# Side-chain swaps in a minibinder for a Priestia DHH family phosphoesterase

Target, a DHH family phosphoesterase from Priestia (possibly one domain of it): YYLIPHEEFKETILETLRESYHTENQEFTFTDKHEILLEAEEKKIEKYIYDKQKQIIKERVEIDKIAYNAGIVFADTYQSELGNALCLENEDIDFSVMVDMGRQKIGFRAVKDEINLAEIVGHLGGGGHPKASGCKLTAETFALLVTDHLFKDEEKSE

Starting binder, 64 residues: GLSIRERIRAVAPVVRELVEEHGAAGDPALLEEYQRHFADVALLIKSGRTNPEDDPEILRRAVQ

The site takes in helical stretches of the target at P5–Y21, E35–I45 and Q79–N84, loop residues Q26, F28, F30, D76–Y78 and R103, and strand residues R109 and A132. All structures and binding changes here are computed predictions, not observations.

Swaps always refer to the binder, and each variant is compared with the parent, meaning the best design up to that point. The first parent is the starting binder, which the model cannot place reliably on the target.

## The binder's helical framework

Against the target, the I4N+A25T variant is predicted to perform worse than the parent. It puts polar side chains in helix 1 and the following loop. Neither design docks convincingly, so there are no contacts to explain the drop.

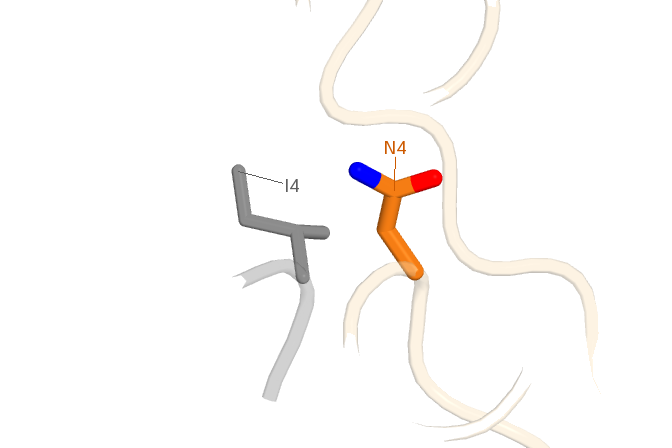
I4N with the old binder laid onto the new pose, the old side chain gray and the new one orange; target residues would be blue, but none is close enough to draw. The close-ups each come from a single predicted structure, whose polar contacts are dashed; the text goes by what most predictions agree on, which may be fewer bonds.

I4L probably makes no difference to predicted binding. Leucine keeps the size and hydrophobicity of isoleucine while moving its branch point. The pose remains uncertain, and I4 stays.

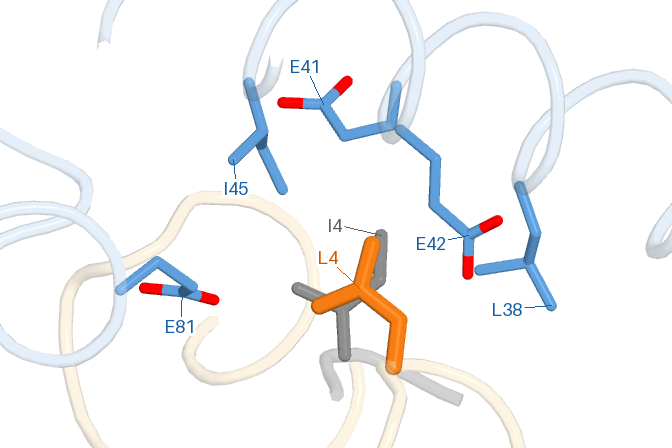
I4L beside target L38, E41, E42, I45 and E81.

Put simply, I4Y+E32D+R36Y+R49Q makes the modelled binder stick less tightly. Helices 1 and 2 each gain an aromatic ring, an acid in helix 2 gets shorter, and two positive charges go, one from the loop after helix 2. With no dependable pose, none of these can be singled out.

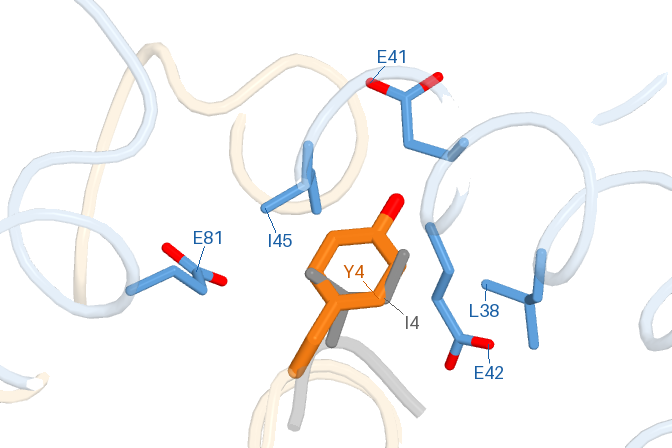
I4Y beside target L38, E41, E42, I45 and E81.

The P13L+L43N variant's predicted binding underperforms the parent's. Helix 1 loses a proline, and helix 2 trades a hydrophobic leucine for a polar residue that generally suits helices less well. The binder still has no settled position, leaving the cause open.

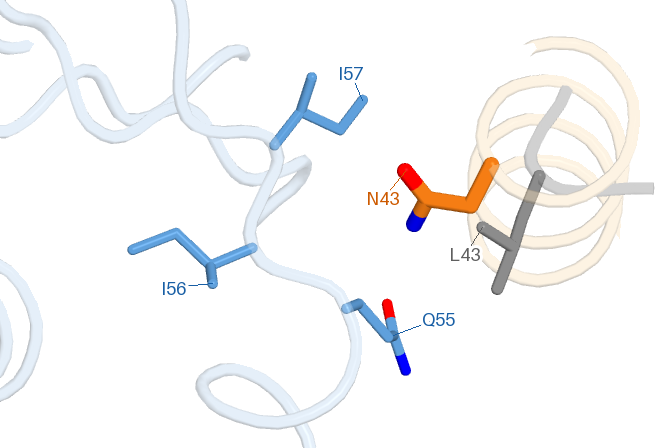
L43N with the old binder laid onto the new pose, near target Q55, I56 and I57.

Next is R5E+I8V+R16A+E53R, and the result is a looser predicted binder than the parent. It reverses a charge in each of helices 1 and 3 and shortens two more side chains in helix 1. Again, there is no trustworthy interface to compare.

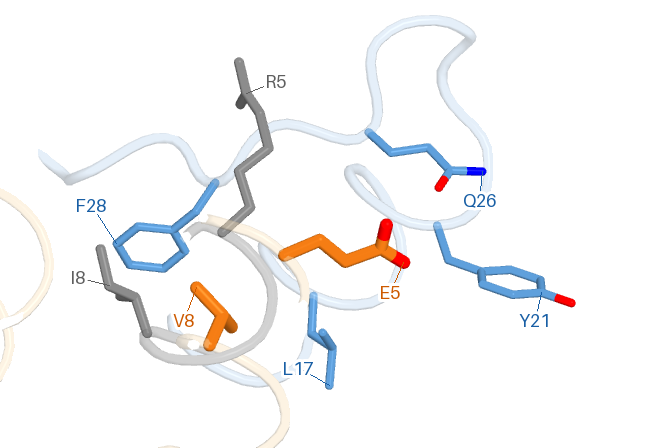
R5E and I8V with the old binder laid onto the new pose, near target L17, Y21, Q26 and F28.

With I8M+R36W, predicted binding weakens. A flexible methionine replaces a branched residue in helix 1, and a bulky indole replaces a charge in helix 2. Docking stays unresolved, and the starting binder is still the parent.

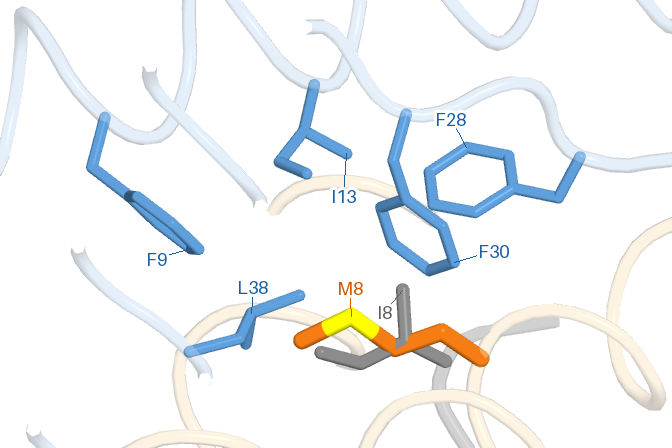
I8M among target F9, I13, F28, F30 and L38.

## The N-terminus and the helix faces

Against the target, the G1S variant is predicted to perform better than the parent, and it takes over that role. The binder now settles into a defined pose, yet its S1 makes no consistent contact with the target. Serine restricts the backbone more than glycine and might steady the approach to helix 1, but the contacts themselves don't explain the gain.

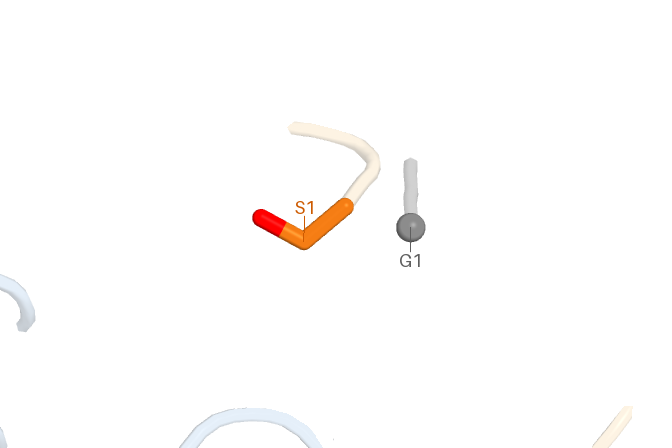
G1S with the old binder laid onto the new pose, and no target residue close enough to draw.

I4M+I8F+R16Q+P56W probably impairs predicted binding, and by a large margin. In the parent, three of these residues tie helix 1 to the target: I4 lies against target E41, E42 and I45, I8 against target F30, and R16 against target Q26. Binder P56, in helix 3, has no lasting contact. The variant loses its defined pose. Reshaping several contacts at once may be too disruptive, though no single swap can be blamed.

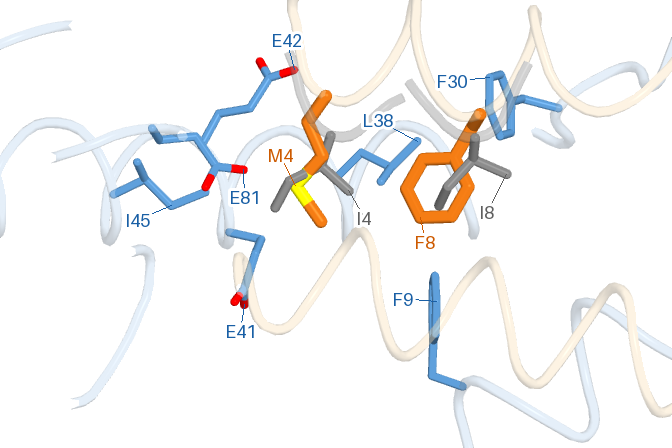
I4M and I8F near target F9, F30, L38, E41, E42 and I45.

Put simply, D54P makes the modelled binder stick less tightly. Binder D54 has no regular partner on the target, but the pose becomes uncertain without it. Proline lacks a backbone NH and restricts local geometry, so an indirect effect on helix 3 is plausible.

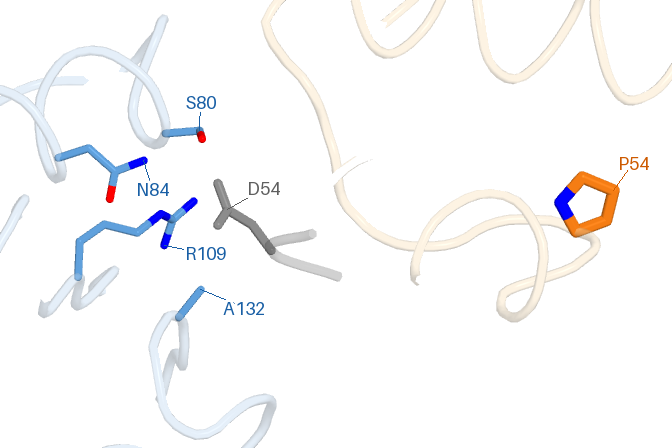
D54P laid onto the parent's pose, near target S80, N84, R109 and A132.

The R5L+I8Y+P13L+S47T variant's predicted binding falls far short of the parent's. Binder R5 has several jobs: it rests on target F30, L38 and E39, forms salt bridges with target E35 and E42, and makes a backbone hydrogen bond to that same E42. Binder I8 also meets target F30, while P13 and S47 only graze target Q26 and T77, respectively.

No reliable pose survives. Leucine cannot replace arginine's salt bridges, which makes R5L a reasonable suspect, but the other three swaps could contribute.

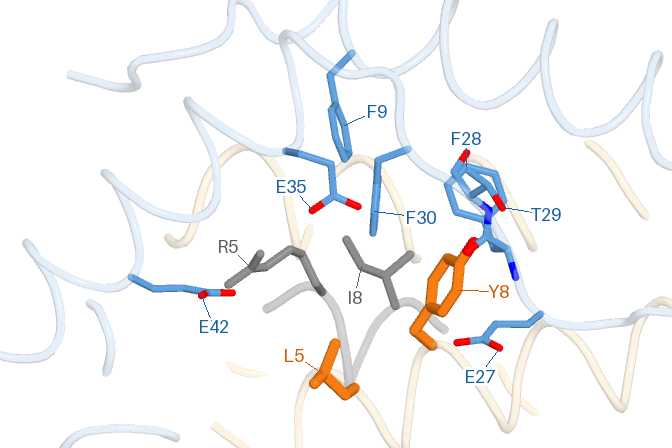
R5L and I8Y laid onto the parent's pose, near target F9, F28, F30, E35 and E42.

Next is E32W+F38W, giving a much looser predicted binder than the parent. In helix 2, binder E32 pairs with target R18, and binder F38 nestles against target I13, L17 and F28. The variant no longer docks in a defined way. One tryptophan removes a complementary charge and the other may crowd a hydrophobic patch, so either could be responsible.

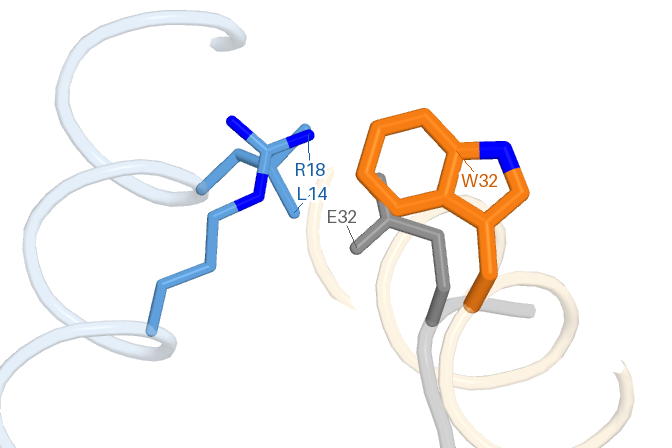
E32W laid onto the parent's pose, near target L14 and R18.

## Around target Y21 and H6

With L31Q, predicted binding weakens. Binder L31, in helix 2, leans on target Y21, and with glutamine there the whole pose becomes doubtful. Since this swap stands alone, it suggests that a hydrophobic side chain suits this spot beside the tyrosine better than a polar amide.

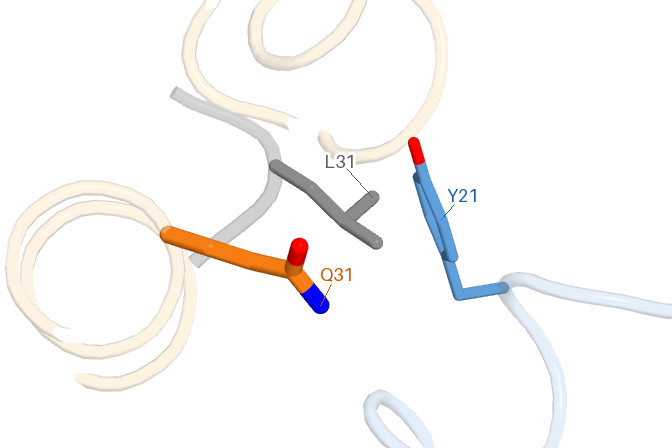
L31Q beside target Y21.

Against the target, the R9Q+V15L+A25L+K46Y variant is predicted to perform better than the parent, and all four swaps carry forward. In helix 2, binder K46 touches only target F9 and L38. Tyrosine keeps both, adds target H6, L37 and E41, hydrogen bonds to the backbone of target L37, and uses its own backbone to bond with target Y78. A ring tipped with a hydroxyl seems well matched to this partly hydrophobic, partly polar pocket.

Binder L15 reaches target L17 and Y21, where valine makes no consistent contact. Binder L25 lies against target Y21 and Q26, whereas alanine only brushes Y21. Binder Q9 stays on target F30 but gives up arginine's salt bridges to target E27 and E35. Elsewhere, binder Q35 gains a hydrogen bond to the backbone of target L17, and binder R5 loses its bridge to target E42. Extra packing may outweigh the lost charge pairs, but the credit belongs to the set.

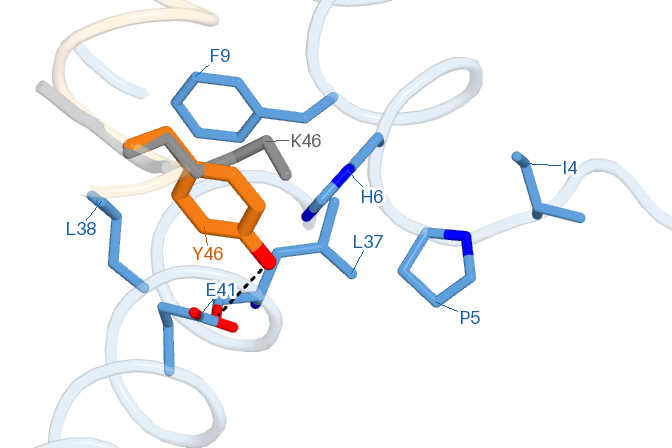
K46Y among target P5, H6, F9, L37, L38 and E41.

Q35F probably improves predicted binding, and it joins the parent. The glutamine in helix 2 contacts target L17 and R18 and hydrogen bonds to the L17 backbone. Phenylalanine gives up that bond but keeps both neighbors and adds target Y21. Covering this largely nonpolar surface appears to be worth more than the hydrogen bond.

Nearby, binder L15 and L31 lose contact with target L17 and Y21, respectively. Farther off, binder S47 settles against target H6, and binder N51 loses a hydrogen bond to target R109.

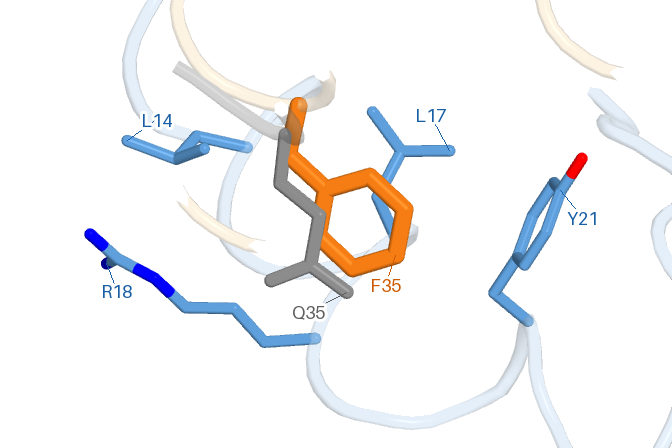
Q35F beside target L14, L17, R18 and Y21.

Put simply, L2M+S47D makes the modelled binder stick far less tightly. Near the N-terminus, binder L2 just skims target E81, and methionine has no steady partner. At the end of helix 2, aspartate touches target H6 just as serine does. These small differences don't explain so large a drop, although placing a charge against the target may carry a desolvation cost.

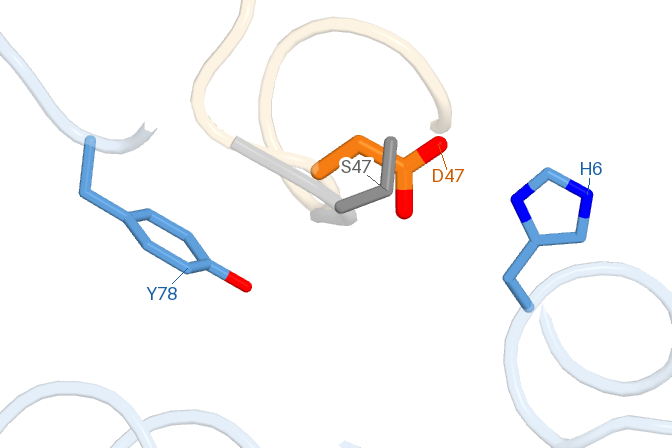
S47D beside target H6 and Y78.

## The target's Q26 loop and neighboring helices

The R16P+P56E variant's predicted binding outperforms the parent's, so it becomes the parent. Binder R16 lies against target Q26, hydrogen bonds to the backbone of target N25 and forms a salt bridge with target E27. Proline keeps only the Q26 contact. Neither residue at binder position 56 engages the target consistently.

The packing shifts around them. Binder A12 gains target F28, binder L15 moves from target Y21 to L17, and binder L31 regains target Y21. Binder L25 leaves target Q26, and binder Q9 loses a hydrogen bond to the backbone of target F28. Proline may reshape helix 1 to seat it better, or removing a proline may steady helix 3. The pair can't separate these possibilities.

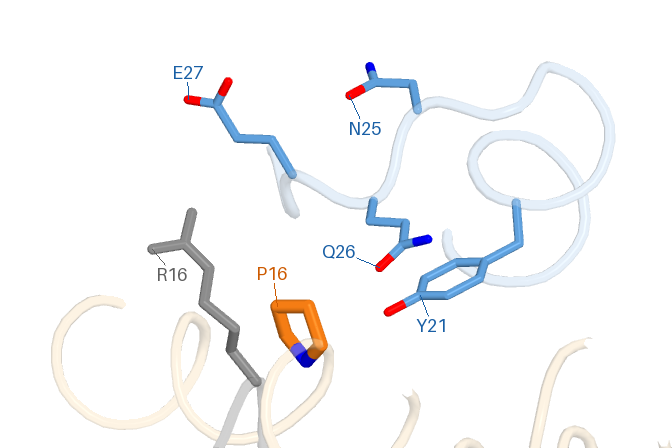
R16P near target Y21, N25, Q26 and E27.

Next is R5A+I45T, and the result is a looser predicted binder than the parent. Alanine at binder position 5 still touches target F30 and L38 but cannot form the salt bridge to target E35. Binder position 45, in helix 2, only grazes target Y78 with either side chain.

Binder Q9 also trades its packing on target F30 for a hydrogen bond to the F28 backbone, and binder P16 leaves target Q26. The lost charge pair fits the declines in the other variants that replace R5, though threonine could also weaken the binder's own packing.

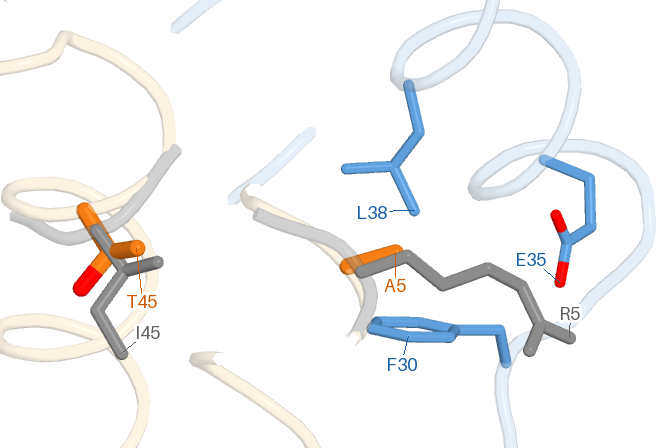
R5A beside target F30, E35 and L38.

With L43M, predicted binding holds steady. Both side chains extend from helix 2 to target H6 and K10, so this shelf seems to accept either a branched or a straight hydrophobic chain. The parent keeps L43.

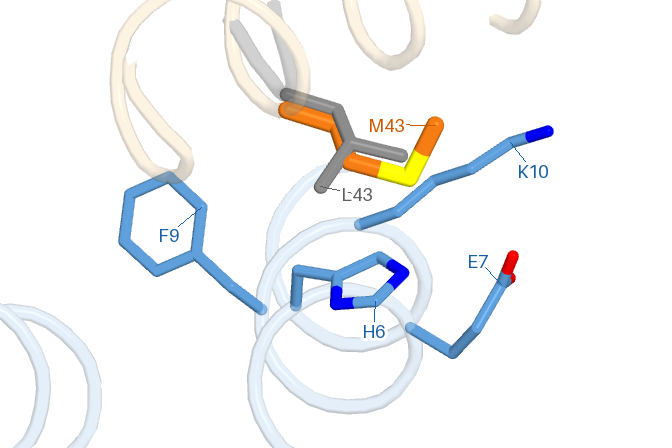
L43M beside target H6, E7, F9 and K10.

## What the predictions favor

The best design carries G1S+R9Q+V15L+R16P+A25L+Q35F+K46Y+P56E. It is predicted to bind far better than the start, with a confidently modelled interface.

Final binder: SLSIRERIQAVAPVLPELVEEHGALGDPALLEEYFRHFADVALLIYSGRTNPEDDEEILRRAVQ

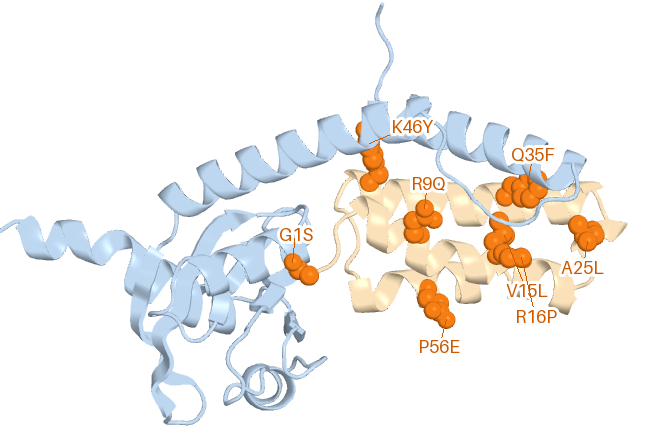
The final complex, with the target pale blue, the binder pale orange and the side chains that differ from the start as orange spheres.

The predictions favor broad hydrophobic coverage by two helices. From binder helix 1, I4 meets target L38 and I45, and I8 meets target F9 and F30. From helix 2, F38 covers target I13, L17 and F28, while leucine or methionine at 43 rests on target H6 and K10.

Around target Y21, single swaps support phenylalanine at binder position 35 and leucine at 31, each over glutamine. Tyrosine at binder position 46 combines packing and hydrogen bonding near target F9 and L37, though it is never tested alone. Serine is favored over glycine at position 1 despite having no steady contact.

Complementary charges border this packing: binder R5 with target E35, R7 with target E81, E32 with target R18, D40 with target K10, and E53 with target R109. Not every salt bridge is needed, since those from binder R9 and R16 disappear in variants with better predicted binding.

The clearest things to avoid are glutamine at binder position 31 and proline at 54. On weaker evidence from combined swaps, the predictions also discourage replacing binder R5 or I8, putting tryptophan at 32 and 38, and pairing methionine at 2 with aspartate at 47.